# Shaping a minibinder for methenyltetrahydrofolate cyclohydrolase

The target is methenyltetrahydrofolate cyclohydrolase, a folate-metabolism enzyme, from Strongyloidea; the sequence used may be just one domain.

Target sequence: MVAKLISGTEISKQVLDEVAEQLKLTKSNCPSFSVVLAIVQVGNRPDSNVYIGAKIKKAAEIGAEGRLVKLPDTITQPELEAEVEKLNVDDDVDGIIVQLPLDCRNTIDVDGVIDRIHPIKVF

The starting binder, 90 residues long: SHEELRLLKQIALATLEAFLPADDVALEYGDSDDEEDQKMYRKELNKVIKKAEKKYDKYKKVIDKKFPKSQNAKNLLSNLERAIEILRNN

Backbone model:
């Protein structure tokens, strides 16, 4: 039996619908307002695609954007850290999550990469 | 103000952070009859709850001190509180 998603219950949907309404009201008063969650994927694991898809869908349900940053499985540690730093300084990005596990041909210090995420954007 | 708008984004994302990692925990451990998986479900869900509670406390202090008249921030904080309660009852 597949476990029921906690966010899929009627009471959870009610909470998320209220968040969506608050963001919509804010956007009506400030048209440039947006909420962006960057999701960093290295490689292309099928099970990660399921988790990422669910996150993108739920973000959209509240009027936020789940933005997939898809990176090749050949990425090096310095290149991945540079991509994270680009997201850190991007004023249009409000949260950053690195989807684990990484599907990478190179050995990556995952804790080192996550430690590079700006504290106010750590999801 | 730019600072208030950033706070609204942070609180909204905190509610997502309450539900999305909780869903990952439910997908990994929640459909198993195994006793160890049920223990891991509770342990991992409690971590999600504690992180959300810390964010709630942080944002409540910021609202009370800097934005006590922001009804939007208060409404978003109430949504986060309700999300935490939902998790506690799972």
């Amino acid at each position: 039996m597949v476990a029921k998603l906690i966010s899929g219950t009627e009471i959870s949907k009610q909470v998320l619908d209220e968040v969506a309404e608050q963001l919509k009201l804010t956007k009506s008063n400030c048209p440039s307002f947006s909420v962006v969650l960057a999701i960093v994927q290295v490689g292309n694991r099928p099970d990660s695609n399921v988790y990422i898809g669910a996150k993108i869908k739920k973000a959209a349900e509240i009027g936020a954007e789940g933005r997939l940053v898809k990176l090749p499985d050949t990425i090096t540690q310095p290149e991945l850290e540079a991509e994270v730093e680009k997201l850190n300084v991007d004023d249009d990005v409000d949260g950053i999550i690195v989807q684990l596990p990484l599907d990478c041909r190179n050995t990556i210090d995952v804790d080192g990469v996550i430690d590079r995420i700006h504290p106010i954007k750590v999801f | 103000s730019h600072e208030e708008l950033r706070l609204l984004k942070q609180i909204a994302l905190a509610t997502l952070e309450a539900f999305l990692p909780a869903d990952d925990v439910a997908l990994e451990y929640g459909d198993s009859d195994d006793e160890e998986d049920q223990k891991m479900y509770r342990k991992e869900l409690n971590k999600v709850i504690k992180k959300a509670e810390k964010k709630y406390d942080k944002y409540k202090k910021v609202i009370d001190k800097k934005f006590p008249k922001s009804q939007n921030a208060k409404n978003l904080l109430s949504n986060l509180e309700r999300a935490i309660e939902i998790l506690r009852n799972n």

The site combines greasy helical surfaces around target V15, V19 and I62 with polar groups such as target S7 and D94, and the chain's last residue, F123. The binder covers it mainly with helix 1, assisted by helix 3.

All structures and effects on binding here are computational predictions, not measurements. Each trial applies swaps to the best design so far, the incumbent. Residues belong to the binder unless marked as the target's.

## N79L

What would you expect from N79L? Expect roughly unchanged binding. On helix 3, N79 hydrogen-bonds to target E18 and rests against target V19. Leucine gives up the bond but lies against target V15, E18 and V19, apparently an even trade. The starting design stays.

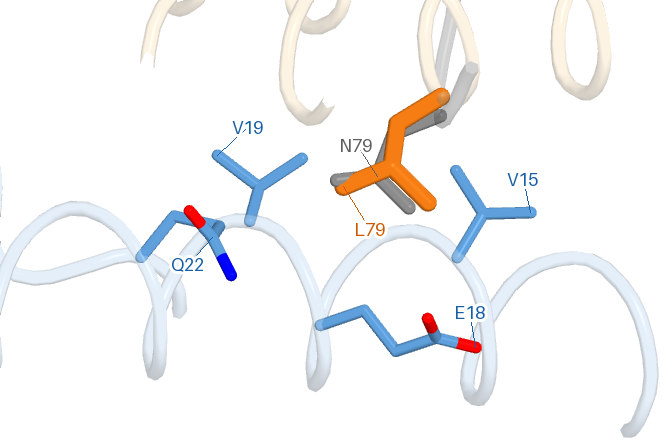
N79L beside target V15, E18, V19 and Q22, with the old side chain gray, the new one orange and target residues blue. Only one of the repeated predictions is pictured each time, with dashes for its possible hydrogen bonds; the text counts only contacts that most of the models share.

## E17I, F19Y and N79R

Do E17I, F19Y and N79R make the binder less effective? Yes, the prediction is weaker binding, so they are dropped. I17 adds target L37 to its contact with target F123, and R79 forms a salt bridge with target E18. However, tyrosine at 19 loses phenylalanine's contacts with target I6 and S7, the binder shifts, and D23 loses its hydrogen bond to the target I6 backbone. The added hydroxyl may fit poorly, though no swap is tested alone.

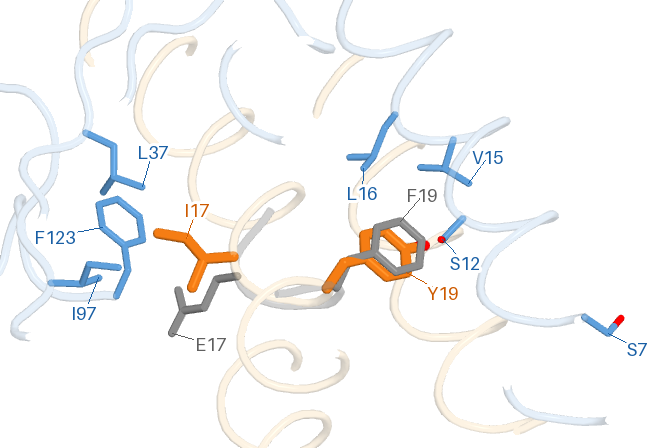
F19Y and E17I with target S7, S12, V15, L16, L37, I97 and F123.

## Q10A, E17M and L27N

Would the binder bind better or worse after Q10A, E17M and L27N? Better, by prediction, and this becomes the incumbent. Where E17 met only target F123, methionine also reaches target I97. A flexible, uncharged chain plausibly suits these hydrophobic neighbors better than a carboxylate. Position 10 is marginal before and after, while N27 only grazes target L5 and Y51, which leucine lay against. A14 and K55 also gain contact with target F123, as L16 loses it. M17 is the tempting explanation, but the gain belongs to the set.

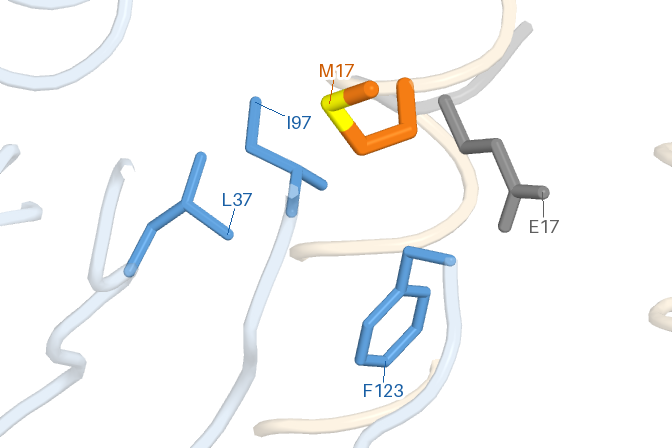
E17M with target L37, I97 and F123.

## A22V, R82Y and L87R

What should A22V, R82Y and L87R do? Expect weaker binding; the incumbent stays. Y82 keeps arginine's contact with target V15 but cannot replace its salt bridge to target E18. R87 abandons the hydrophobic target I6 that leucine covered, and V22 loses alanine's faint touch there. F19 also lets go of target I6 and S7, so loosening around this stretch may contribute.

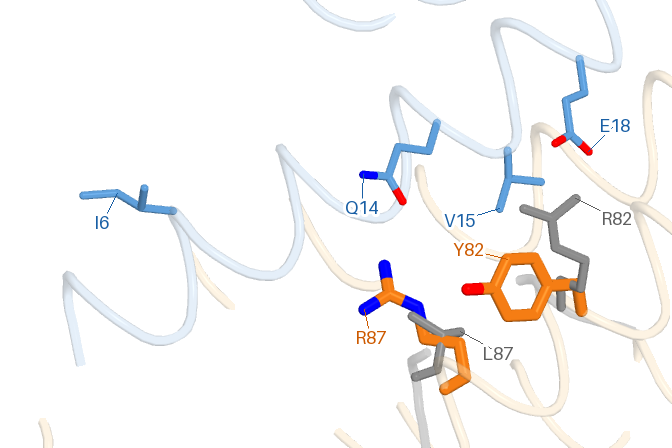
R82Y and L87R with target I6, Q14, V15 and E18.

## N79L on the updated binder

Does N79L weaken the present incumbent? No, it is predicted to be equally effective, and it is not kept. Here asparagine only contacts target V19. Leucine again adds target V15 and E18, while D24 loses touch with target Y51. Broader coverage at this spot brings no evident benefit.

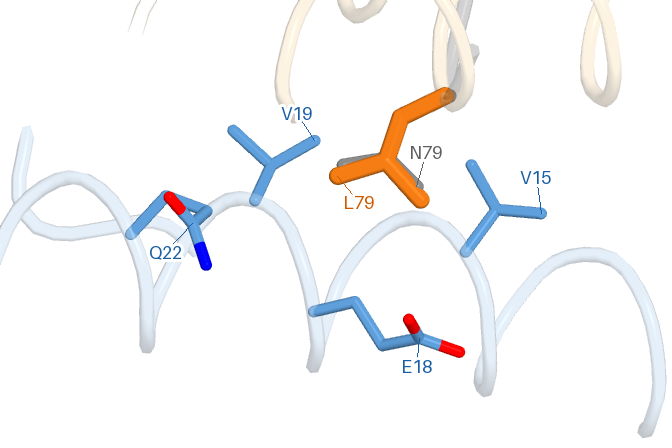
N79L with target V15, E18, V19 and Q22.

## N27L

Is binding better or worse after N27L? Neither, it should be similar, and N27 remains. Restoring leucine turns a glancing touch on target L5 and Y51 into firmer contact with target L5. Since this reversal matters so little, the earlier gain probably came from E17M, Q10A or both.

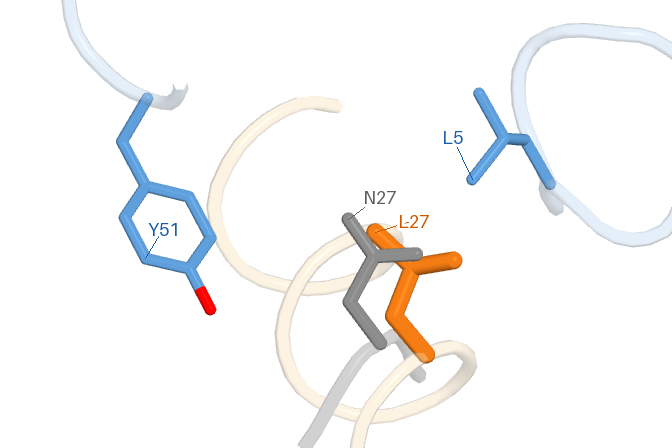
N27L with target L5 and Y51.

## L5V, K9F and L16D

What would you expect from L5V, K9F and L16D? Expect far weaker binding, and no change of incumbent. The variant cannot be placed reliably on the target, so only the old contacts offer clues. L5 rested on target F33. K9 made a salt bridge with target D94 and a hydrogen bond to the target S34 backbone, both beyond phenylalanine's chemistry. L16 nestled against target K58, A59 and I62, where burying aspartate would probably be costly.

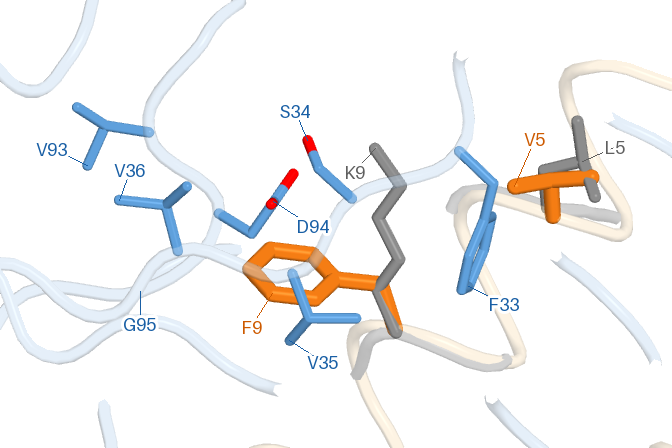
K9F and L5V, laid onto the earlier design's pose, with target F33, S34, V35, V36, V93, D94 and G95.

## L76A

Does L76A make the binder less effective? No, modelled binding is about the same, and the swap is set aside. Leucine on helix 3 contacts target V19 and Q22, whereas alanine just brushes target Q22. N75 also leaves target Q22, and R82 loses its salt bridge to target E18. These contacts seem dispensable, which cautions against blaming the R82Y set's decline on that bridge alone.

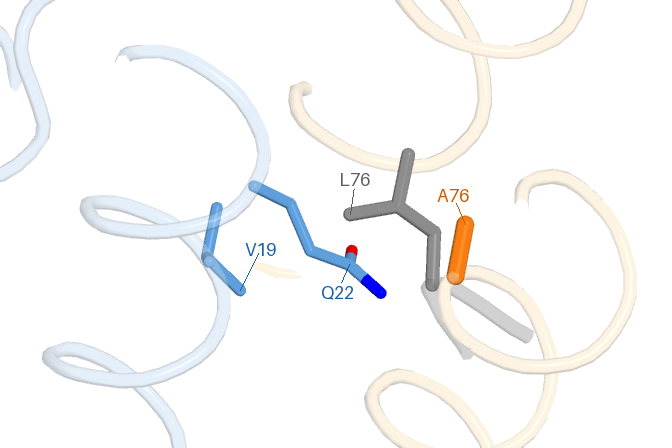
L76A with target V19 and Q22.

## K9I, F19N and K55R

Would binding improve or suffer with K9I, F19N and K55R? It is predicted to suffer greatly, so all are discarded. I9 still contacts target F33, V35 and D94, but without lysine's salt bridge and hydrogen bond. N19 exchanges the ring's broad contact with target I6, S7, S12, V15 and L16 for a hydrogen bond to target S12. On helix 2, R55 stays against target F123 but loses the bond to the target V122 backbone. Stripping both a charge pair and a large hydrophobic surface could explain the drop.

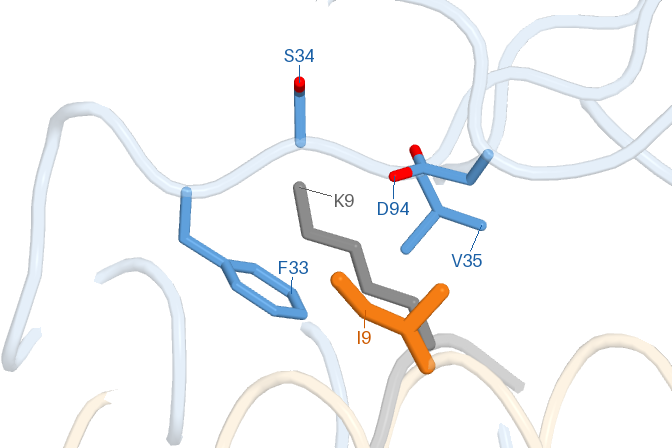
K9I with target F33, S34, V35 and D94.

## K9R, L13K and N79Q

What might K9R, L13K and N79Q bring? Expect much weaker binding; the incumbent holds. R9 preserves the bonds to target D94 and S34 and adds one to the target D92 backbone. K13 bonds to the backbone at target D94 and I120, and Q79 extends from target V19 to E18 and Q22. Yet positions 9 and 13 both leave target V35, the binder shifts, and A12 parts from target L23. The new hydrogen bonds apparently cannot repay the lost hydrophobic fit.

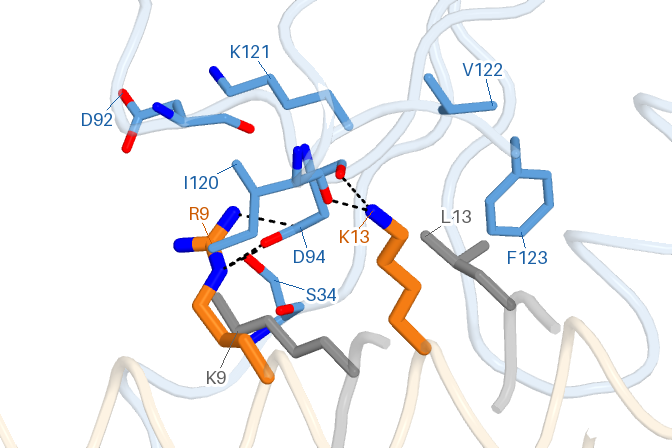
K9R and L13K with target S34, D92, D94, I120, K121, V122 and F123.

## A10M, A12L and L20Y

Do A10M, A12L and L20Y reduce the binder's effectiveness? Yes, according to the prediction, and they are not retained. M10, like alanine, hardly meets the target. L12 adds target V19 and V35 to its contact with target L23. Y20 keeps leucine's neighbors, target K55 and K58, adding target L37 and a bond to the target K55 backbone. Meanwhile T15, L16 and F19 lose contact with target V19, K58 and V15, respectively. The extra bulk may prop helix 1 away from its seat.

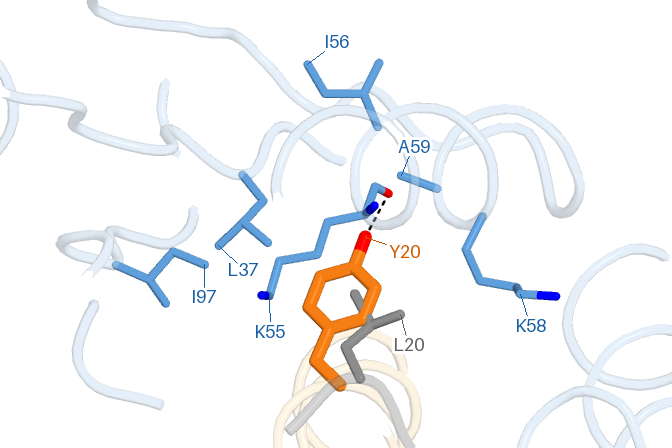
L20Y with target L37, K55, I56, K58, A59 and I97.

## P21A

Would the binder bind better or worse after P21A? Better, in the prediction, making this the new incumbent. Proline has no lasting contact with the target, while alanine lies against target F123. Nearby, A18 gains target F123, M17 reaches target L37 and A22 settles on target I6, although L13 and A14 leave target F123 and R6 leaves target I120. Proline lacks the backbone NH that helices use for hydrogen bonding, so removing it may let helix 1 settle more favorably. This time the swap alone earns the credit.

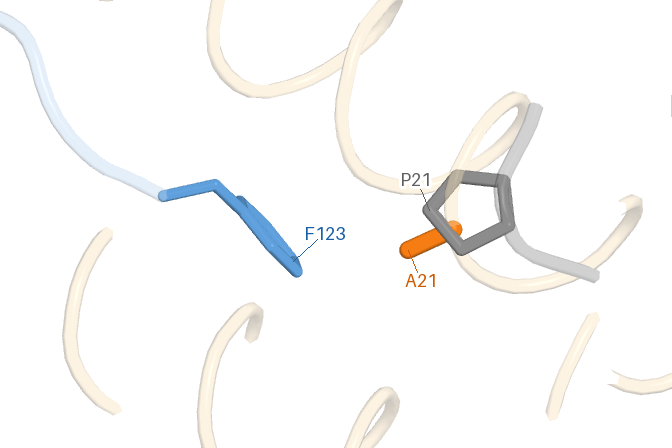
P21A with target F123.

## L20E, D23H and L76T

What would you expect from L20E, D23H and L76T? Expect weaker binding, leaving the incumbent in place. D23 hydrogen-bonds to target S7 and to the backbone of target I6 and S7; histidine holds none of these contacts. E20 keeps target K58 but loses target K55, and F19 slips off target I6 and S7. T76 merely skims target Q22, much as the tolerated alanine did, so suspicion falls mainly on positions 20 and 23.

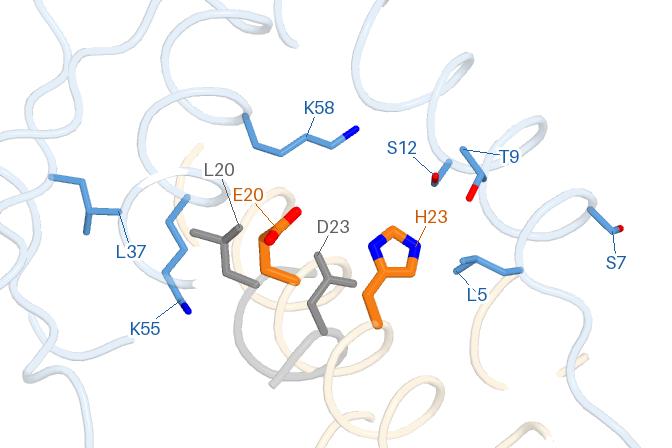
D23H and L20E with target L5, S7, T9, S12, L37, K55 and K58.

## R6Q, I11L and N79L

Do R6Q, I11L and N79L impair the binder? No, predicted binding is similar, and none is adopted. Positions 6 and 11 make no consistent target contact before or after. L79 again trades a hydrogen bond to target E18 for wider contact across target V15, E18 and V19, while L87 loses target I6.

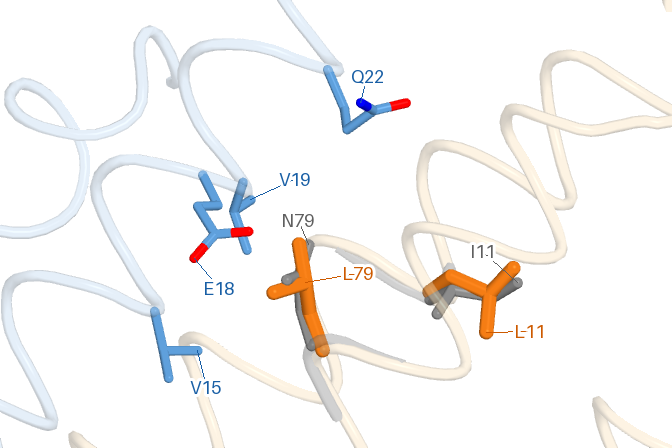
N79L and I11L with target V15, E18, V19 and Q22.

## A26F, N79Y and N90W

Is binding better or worse with A26F, N79Y and N90W? Neither, it should be comparable, so the incumbent stands. Position 26 stays clear of the target. Y79 lies against target E18 and V19 without asparagine's hydrogen bond, and the terminal residue moves from target I6 to G8 and S12. D23 gains a salt bridge to target K58 and N72 a bond to target Q22, but F19 and A22 leave target I6. Gains and losses may cancel.

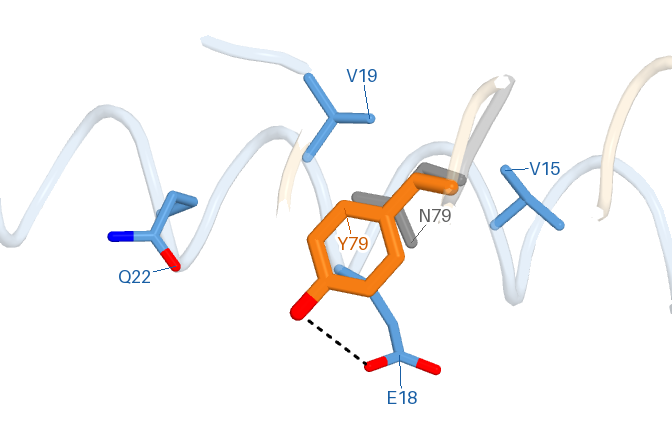
N79Y with target V15, E18, V19 and Q22.

## L13K, L16I and L76V

What should follow from L13K, L16I and L76V? Expect far weaker binding; the swaps are rejected. K13 again bonds to the backbone at target D94 and I120, and touches target L37, but loses target V35. I16 keeps target I62 and gains target V19 while leaving target K58 and A59. V76 retains only target Q22. Both sets containing L13K fare very poorly, suggesting that charge is unwelcome here, though isoleucine's different branching at 16 could also matter.

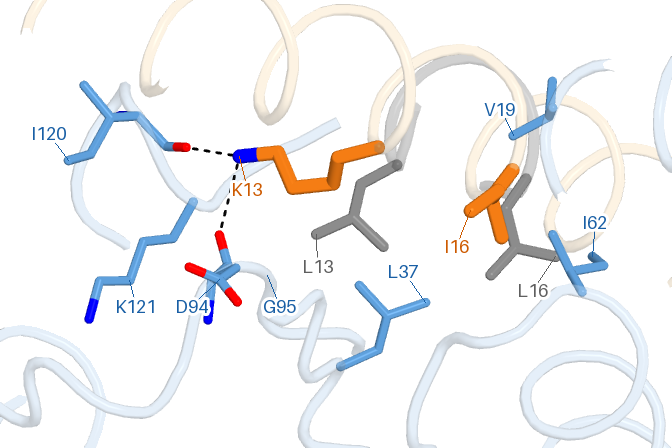
L13K and L16I with target V19, L37, I62, D94, G95, I120 and K121.

## K51V

Does K51V make the binder less effective? No, it is computed to be about as effective, and lysine stays. Both side chains on helix 2 rest against target F123, so this contact seems not to need a positive charge.

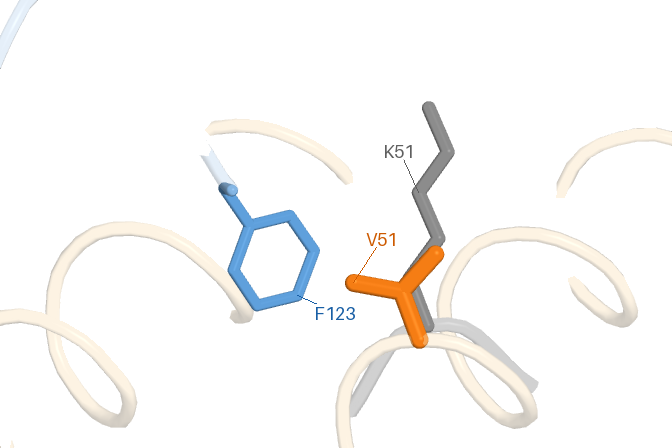
K51V with target F123.

## N75T

Would the binder bind better or worse after N75T? Neither, the predictions are similar, and asparagine is kept. Both small polar residues sit against target Q22 on the interface's helix 3 side, leaving the chemistry little changed.

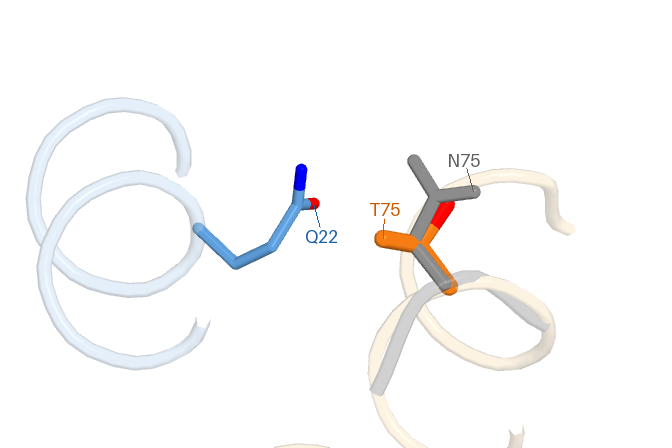
N75T with target Q22.

## The resulting design

The best design carries Q10A, E17M, P21A and L27N. It is predicted to bind far better than the start, with a confidently modelled interface.

Final sequence: SHEELRLLKAIALATLMAFLAADDVANEYGDSDDEEDQKMYRKELNKVIKKAEKKYDKYKKVIDKKFPKSQNAKNLLSNLERAIEILRNN

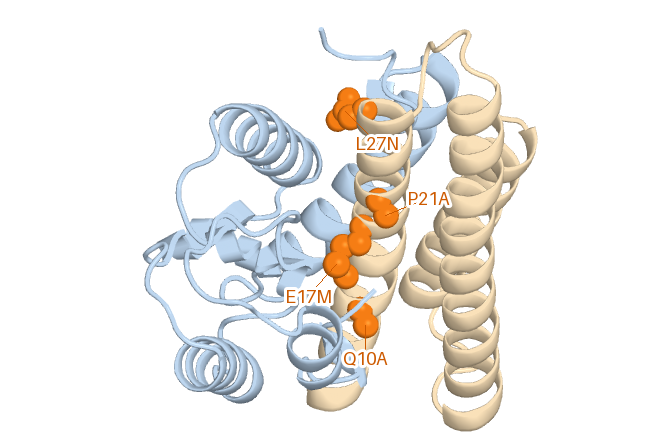
The whole final complex, with the target pale blue, the binder pale orange and side chains that differ from the start as orange spheres.

## What this target wants

The predictions favor a closely fitting helix 1 with a hydrophobic face: L13 against target V35, L16 against target A59 and I62, F19 across target I6 to L16, and L20 along target K55 and K58. They favor methionine at 17, reaching target L37, I97 and F123, and alanine over proline at 21. Polar anchors flank this face, with K9 engaging target D94 and S34, and D23 engaging target I6 and S7. Apart from P21A, these preferences are inferred from grouped swaps.

Positions 27, 51, 75, 76 and 79 tolerate the single swaps tried, with no predicted gain. The predictions argue against putting charge at 13 or 16, removing the polar anchors, replacing F19 with a more polar residue, or crowding positions 12 and 20. Added contacts appear to be worth little when they disturb the seating of helix 1.